How does an antibody grip a surface where oily side chains sit beside acidic ones, and where backbone groups must trade water for new hydrogen bonds? This site on the PqqD family peptide modification chaperone from Salinibacter poses that problem across strands, loops and helices.

The target sequence is: MDQIPKDTPLIAASSAISTDLEGEAVILDTDASEYYGLNEVGTRIWTLLEEPRTFEELVSALLEEYDVDRDQCEEDVSKLLRQMMEKDLLNVRPNAPKSDK

The starting antibody Fv is: VH: QVQLLESGGKLVKPGGSLRLSCAASGFTGDQPREIWIRQAPGKGLEWISYINVAKGTIIYADSLMGRFTISRDNAKNSLYLQMNSLRTEDTAVYYCARTARNGSAIYNLRAGIEHWGQGTLVTVSS VL: DIVMTQSPLSLPVTPGEPASISCRSSQSVLLMGGLYLVEWYLQKPGQSPQLLIYLASRRFSGVPDRFSGSGSGTDFTLKISRVEAEDAGVYYCMQGLQPPYTFGGGTKVEIK

Predicted starting complex, target first:
């Protein structure tokens, strides 16, 4: 997948369950019986994706939490999201009505 | 090319204090879990403490009874173990160690203490 | 605390013969989905420990395929299919699920 859907919210797949191991997430994809580890940044993105998030929402959250250039952050987030989608760890959600404000 | 090097082990008298150092080199990126483990002469391995650098979490084994403190100098990439009120039963080789580390945000799951220093001997004797 | 109990304490082995080391935990060390946080280490004479097996059954990089780990629940086994002289040393299991992380008492493998 050469490009992620930037205008459509993404969410963690319901088939992927996770637990904490010393502050980092461990994911079991129950459909594929595959196990993945996440580093600190990957764990943060996974946690944000417990609710539907667009690409910009993810980048904005990380820029507030980490000292990183926007261009570098966008590149890193795009790479990680492609990896997660290739592993079937994400679902695409239709645009849901946003709460007022 | 990755290395952990302990230093500071020597002979001290009971009741004394000693600070051990562990210098890390050849590692790139995050260093979230650093560990002290000791081994008394002719005995097995005993986990002492760890620090999760990213979270700031520090955990000690109950057997330390609050006598040991770990700390870290991020600029020097160094881990320290301050040992106070030393007893003869603290005589051991002290290892610093690190868990498996991947540079990728997502990776096939790994675990385990992948890197160990060579150890530094602390002898507590009158 | 989770107690890790190893047997035997000493294991003399003729070169080329198999060896088997048992480790029993006092309670479950399950992380999730059939994965157990049990590790095996070898300490050769005069050396620091080295990781052999993690997650109960996965070989660490560079470990010869004559080493294998297995087990579930509270019972775990390290096997060496054909022992070589370089395999002499003390083997430790460890649980990494919850602090305090605890090692077994060790099994000394001696080459006869």

All structures and binding changes here are computational predictions, not observations. Numbering runs sequentially along each chain, with antibody residues marked VH or VL. Each mutant is made from, and compared with, the running best, initially the starting design.

Does VH A105V with VL Y101N bring about stronger binding than that of the running best?

Prediction: No, binding weakens. In CDR-H3, VH V105 keeps the backbone hydrogen bond to target N39 and the contact with target L80, while adding packing against that asparagine. In CDR-L3, VL N101 loses tyrosine's hydrogen bond to target E22. The missing ring may matter, but neither mutation is tested alone.

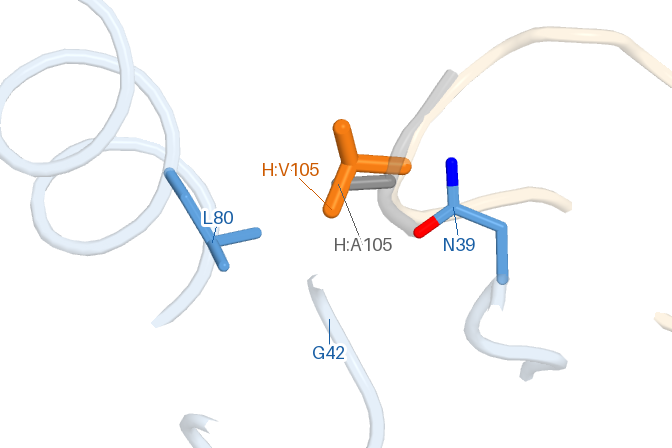
VH A105V beside target N39, G42 and L80, with the old side chain gray, the new orange and target residues blue. Only one of the repeated predictions is pictured each time, with dashes for its possible hydrogen bonds; the text goes by what most predictions agree on, which may be fewer bonds.

Is the VH P32Y and L109F mutant predicted to improve on the running best?

Prediction: Yes, an improvement, and both mutations carry forward. VH F109, in CDR-H3, retains leucine's backbone bond to target Y35 and its packing against target V26, Y35 and Y36. It also reaches target L21 and G37, suggesting that the ring fills this hydrophobic patch better. VH position 32, in CDR-H1, makes no lasting contact either way, though it could act indirectly.

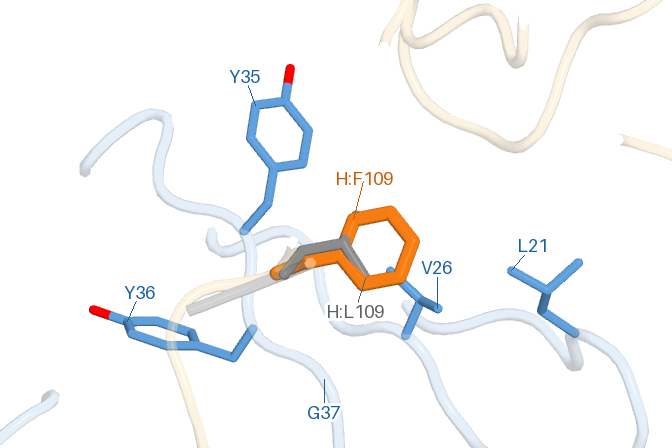
VH L109F with target L21, V26, Y35, Y36 and G37.

Do VH N102Y and I106V make this antibody a better binder?

Prediction: No, a worse one. Both sit in CDR-H3. VH I106 spans target Y36, L38, L80, Q83 and K87, whereas valine, one carbon smaller, keeps only target L38 and Q83. VH Y102 also gives up asparagine's hydrogen bond to target E24. Either loss could contribute.

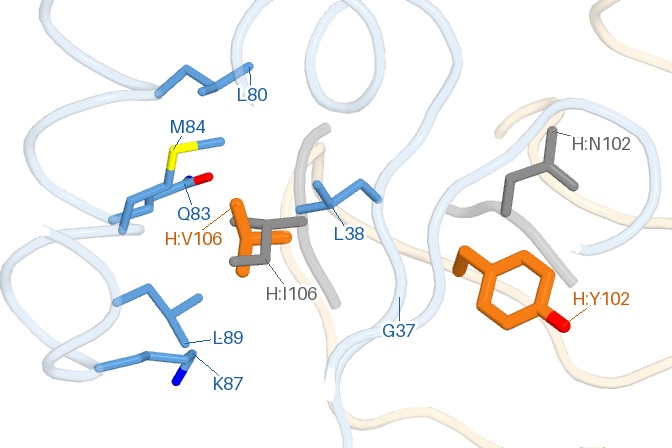
VH I106V and N102Y with target L38, L80, Q83 and K87.

What happens to binding when the antibody carries VL L31Y and R58V?

Prediction: Binding probably deteriorates sharply. In CDR-L1, VL Y31 keeps leucine's contacts and adds hydrogen bonds to the backbone of target T19, D20 and L21. However, VL L37 loses target L21, and VL V58, in CDR-L2, lacks arginine's packing against target Y35. The new bonds may not repay the lost packing and the cost of displacing water.

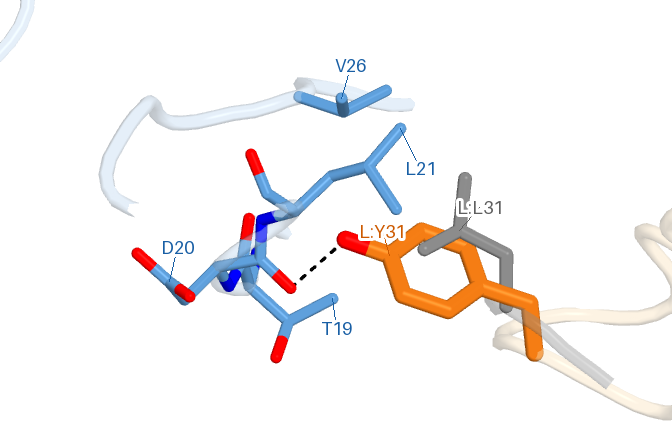
VL L31Y with target T19, D20, L21 and V26.

VH Y107L with VL L35S and G96R: good idea or bad idea for binding?

Prediction: Bad idea; modelled binding drops steeply. Beforehand, VH Y107 in CDR-H3 lies against target G37 and L38, VL L35 in CDR-L1 meets target Y35, and VL G96 in CDR-L3 grazes target L21. The mutant cannot be placed reliably on the target, so its contacts offer no explanation.

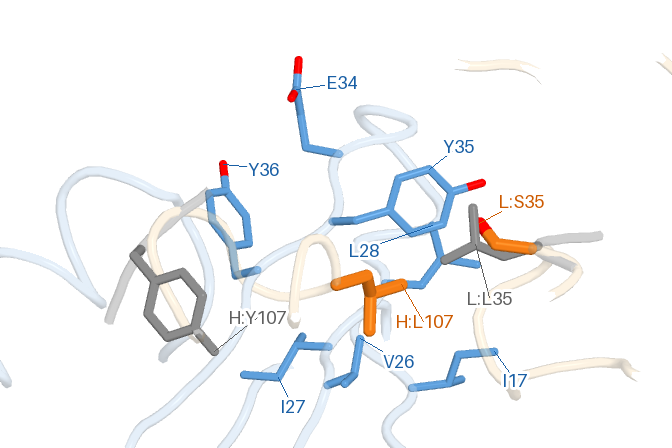
VH Y107L and VL L35S, overlaid on the earlier design's pose, with target V26, L28, Y35 and Y36.

Do VH N102T and A105P strengthen binding beyond the running best?

Prediction: No; binding roughly matches it, and neither mutation is kept. VH P105 preserves the backbone bond to target N39 and the contact with target L80. VH T102 loses the bond to target E24 and only brushes target N39. That bond therefore looks dispensable, which points toward VH I106V as the earlier liability.

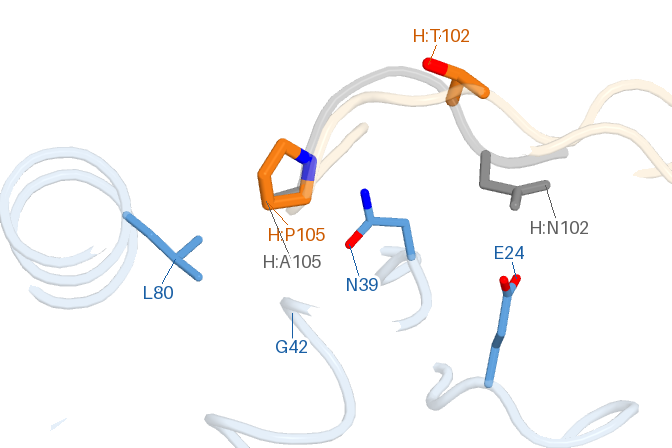
VH A105P and N102T with target E24, N39, G42 and L80.

Would the VH A105L and Y107L mutant be an improvement on the running best?

Prediction: No, a large step backward. The backbone bonds to target N39 and G37 disappear, leaving VH L105 grazing target Q83 and VH L107 against target Y36. Even unchanged VH F109 loses its bond to target Y35. Leucine has the same backbone groups as the residues it replaces, so the side chains probably shift the loop out of alignment.

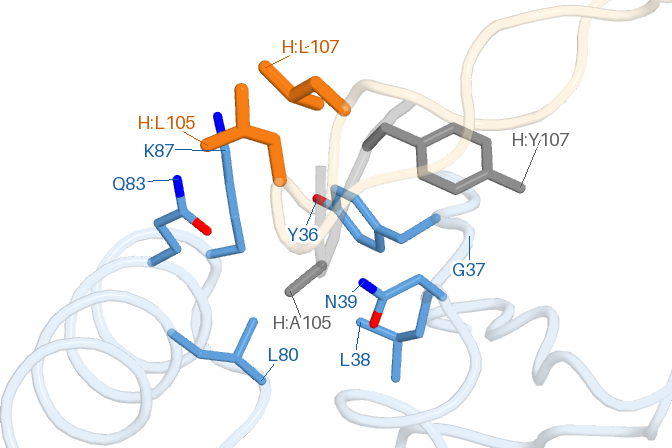
VH Y107L and A105L with target Y36, G37, N39 and Q83.

Does VH F109A with VL M32H and G33W make a better binder?

Prediction: No, a far worse one. Alanine removes the ring covering target L21, V26 and Y35. In CDR-L1, polar histidine replaces a methionine resting on target I17, V26 and L28, and bulky tryptophan replaces a glycine beside target L28. Lost hydrophobic packing is a plausible cause, but no dependable bound structure emerges to confirm it.

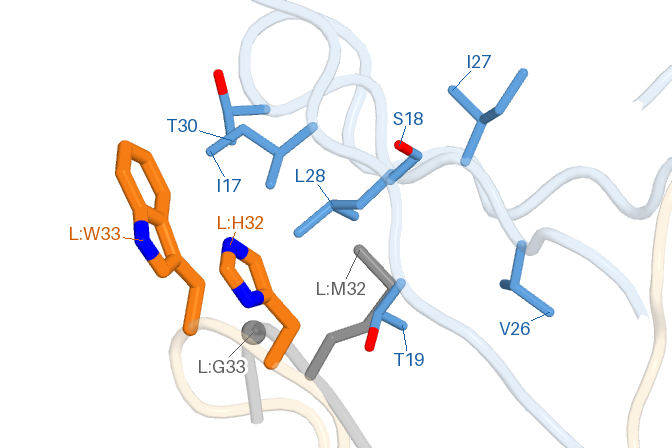
VL M32H and G33W with target I17, T19, V26 and L28.

How does binding respond to VL G33E and G96S?

Prediction: Binding probably improves, and this becomes the running best. Where glycine only skims the surface, VL E33 rests against target L28 and forms a hydrogen bond from its backbone to target Y35. Neighbouring VL M32 also gains target Y35, while VL S96 has no stable contact. A better-seated CDR-L1 seems a likelier explanation than charge, since no salt bridge appears.

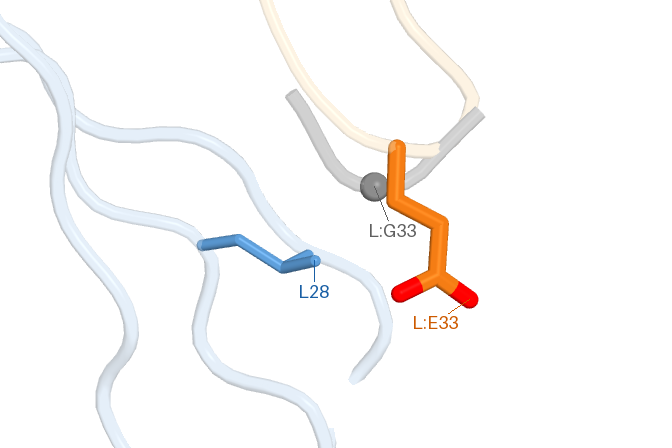
VL G33E with target L28.

VL L35P and L97E: good or bad for binding?

Prediction: Bad; expected binding falls a long way. VL P35 still meets target Y35, but VL E33 loses its bond to that residue and VL L31 loses target L21, despite gains elsewhere. Proline may distort CDR-L1. In CDR-L3, VL E97 replaces a leucine that brushes target L21 and E22, so repulsion between acids is also possible.

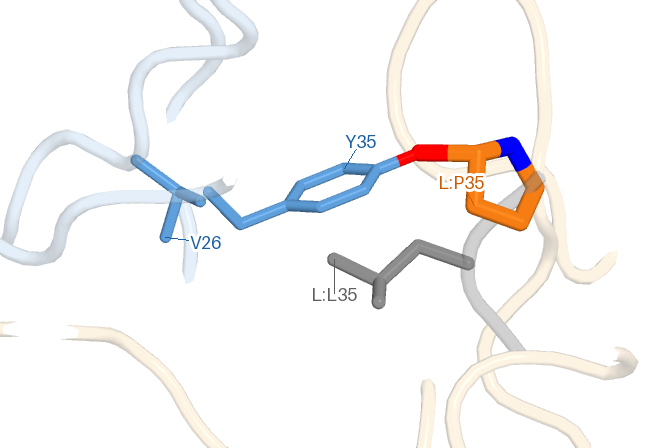
VL L35P with target V26 and Y35.

Does VH G103F with VL Y101F bring about stronger binding?

Prediction: No; binding stays about level, and the running best stands. VH position 103, in CDR-H3, has no persistent contact before or after. VL F101 lacks the hydroxyl that bonds to target E22 and now just grazes it. Compared with VL Y101N, this hints that the ring matters more than the bond.

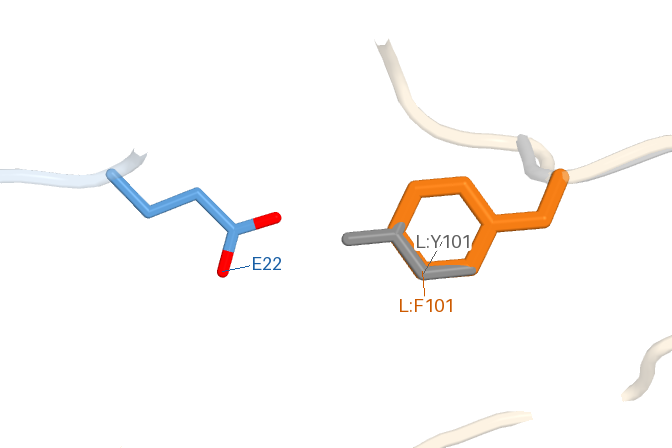
VL Y101F with target E22.

Is the mutant with VH F109V and VL Y101P expected to improve on the running best?

Prediction: No, a major step backward. VH V109 still touches target Y35 and Y36, but loses the backbone bond along with target L21, V26 and G37. Short, branched valine probably cannot span the patch. VL P101 loses both the ring and the bond to target E22, and may share responsibility.

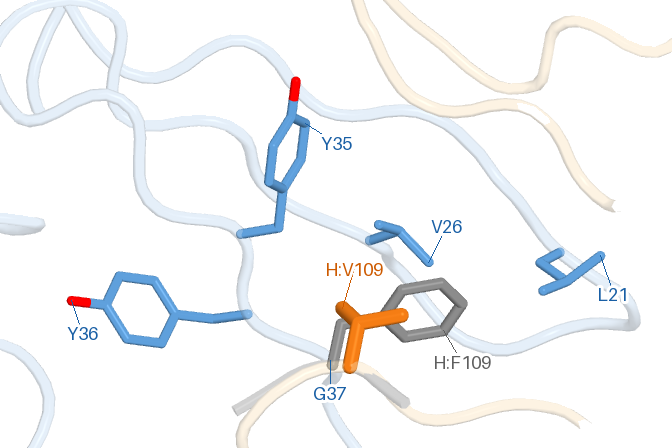
VH F109V with target L21, V26, Y35, Y36 and G37.

Do VH T57R and A111R, together with VL M32I, make a better binder?

Prediction: Yes, they do, and all three carry forward. In CDR-H3, VH R111 replaces an unengaged alanine, lying against target L21 and forming a salt bridge with target E22. Arginine's hydrocarbon stem and positive tip suit that pair. VH R57, in CDR-H2, newly brushes target E22. VL I32 loses target V26 but keeps target I17, S18, T19, L28 and Y35. The salt bridge plausibly helps, though no mutation is isolated.

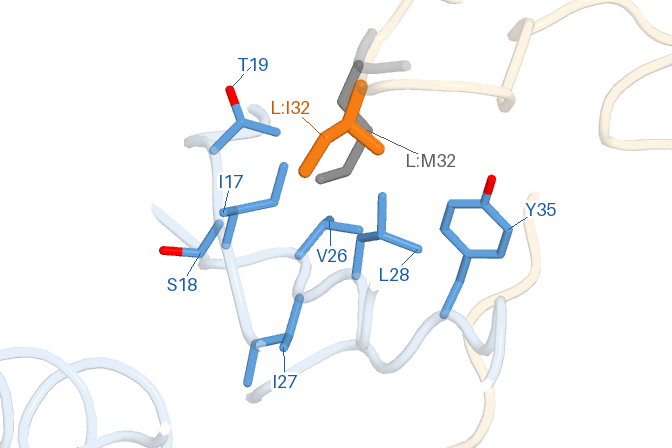
VL M32I with target I17, T19, V26, L28 and Y35.

What happens to binding with VH R111Y and VL I32K?

Prediction: Binding probably deteriorates. VH Y111 keeps target L21 but trades the salt bridge to target E22 for a hydrogen bond. VL K32 loses target S18 and Y35, and VL E33 loses its backbone bond. Removing charge beside an acid and adding it beside oily residues could both be costly.

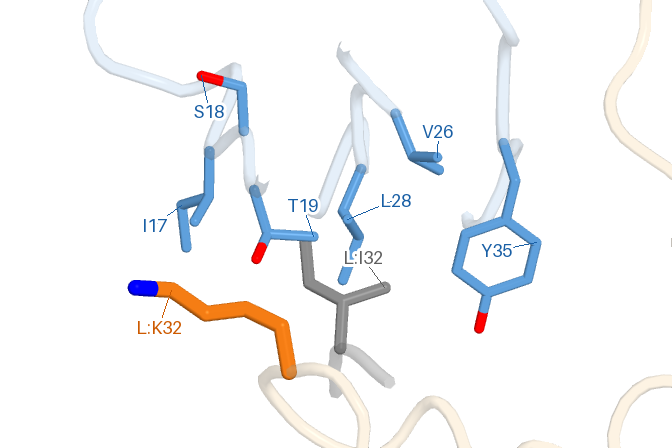
VL I32K with target I17, S18, T19, L28 and Y35.

VH Y107Q and R111F: good idea or bad idea for binding?

Prediction: Bad idea; computed binding drops greatly. VH Q107 keeps the backbone bond to target G37 but not tyrosine's packing against target G37 and L38. VH F111 holds neither target L21 nor E22. The backbone bond apparently cannot offset these combined side-chain losses.

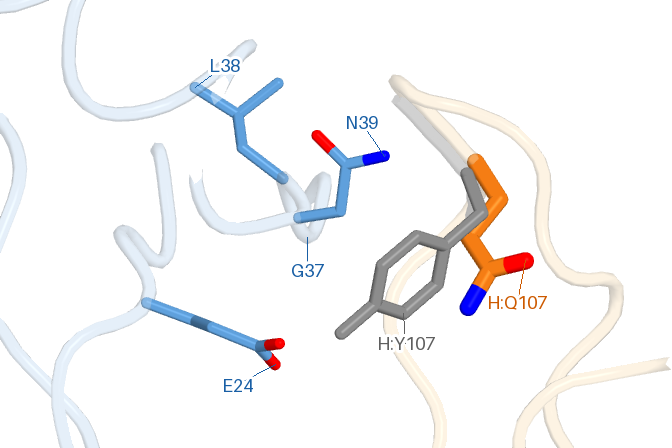
VH Y107Q with target E24, G37, L38 and N39.

The overall best design, predicted to bind far better than the start, carries VH P32Y, T57R, L109F and A111R with VL M32I, G33E and G96S.

Its sequence is: VH: QVQLLESGGKLVKPGGSLRLSCAASGFTGDQYREIWIRQAPGKGLEWISYINVAKGRIIYADSLMGRFTISRDNAKNSLYLQMNSLRTEDTAVYYCARTARNGSAIYNFRRGIEHWGQGTLVTVSS VL: DIVMTQSPLSLPVTPGEPASISCRSSQSVLLIEGLYLVEWYLQKPGQSPQLLIYLASRRFSGVPDRFSGSGSGTDFTLKISRVEAEDAGVYYCMQSLQPPYTFGGGTKVEIK

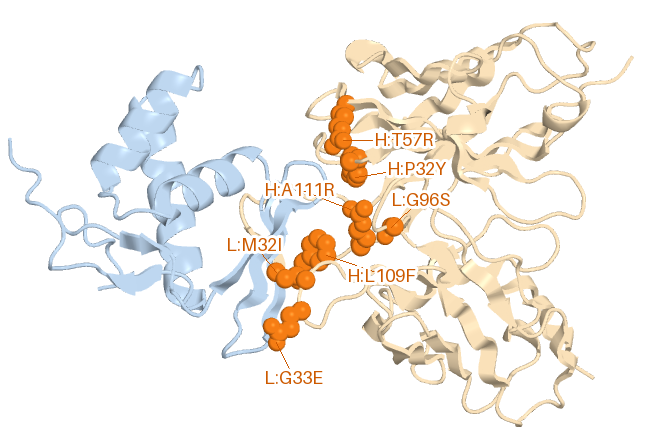
The final complex, with the target pale blue, the antibody pale orange and side chains that differ from the start as orange spheres.

What does this target want from a binder?

The predictions favor a CDR-H3 whose backbone at VH 105, 107 and 109 pairs with target N39, G37 and Y35. Around those bonds they favor a compact residue at VH 105, isoleucine at VH 106, aromatic rings at VH 107 and 109, and arginine at VH 111, joining VH R33 at target E22. They also favor aliphatic side chains at VL 31, 32, 35 and 37 over the target's strands, glutamate at VL 33 and a ring at VL 101.

Because mutations come in groups, individual preferences remain inferences. On that basis, the predictions argue against shrinking VH 106 or 109, removing the VH 107 ring or the VH 111 charge, and placing polar residues at VL 32, proline at VL 35 or an acid at VL 97.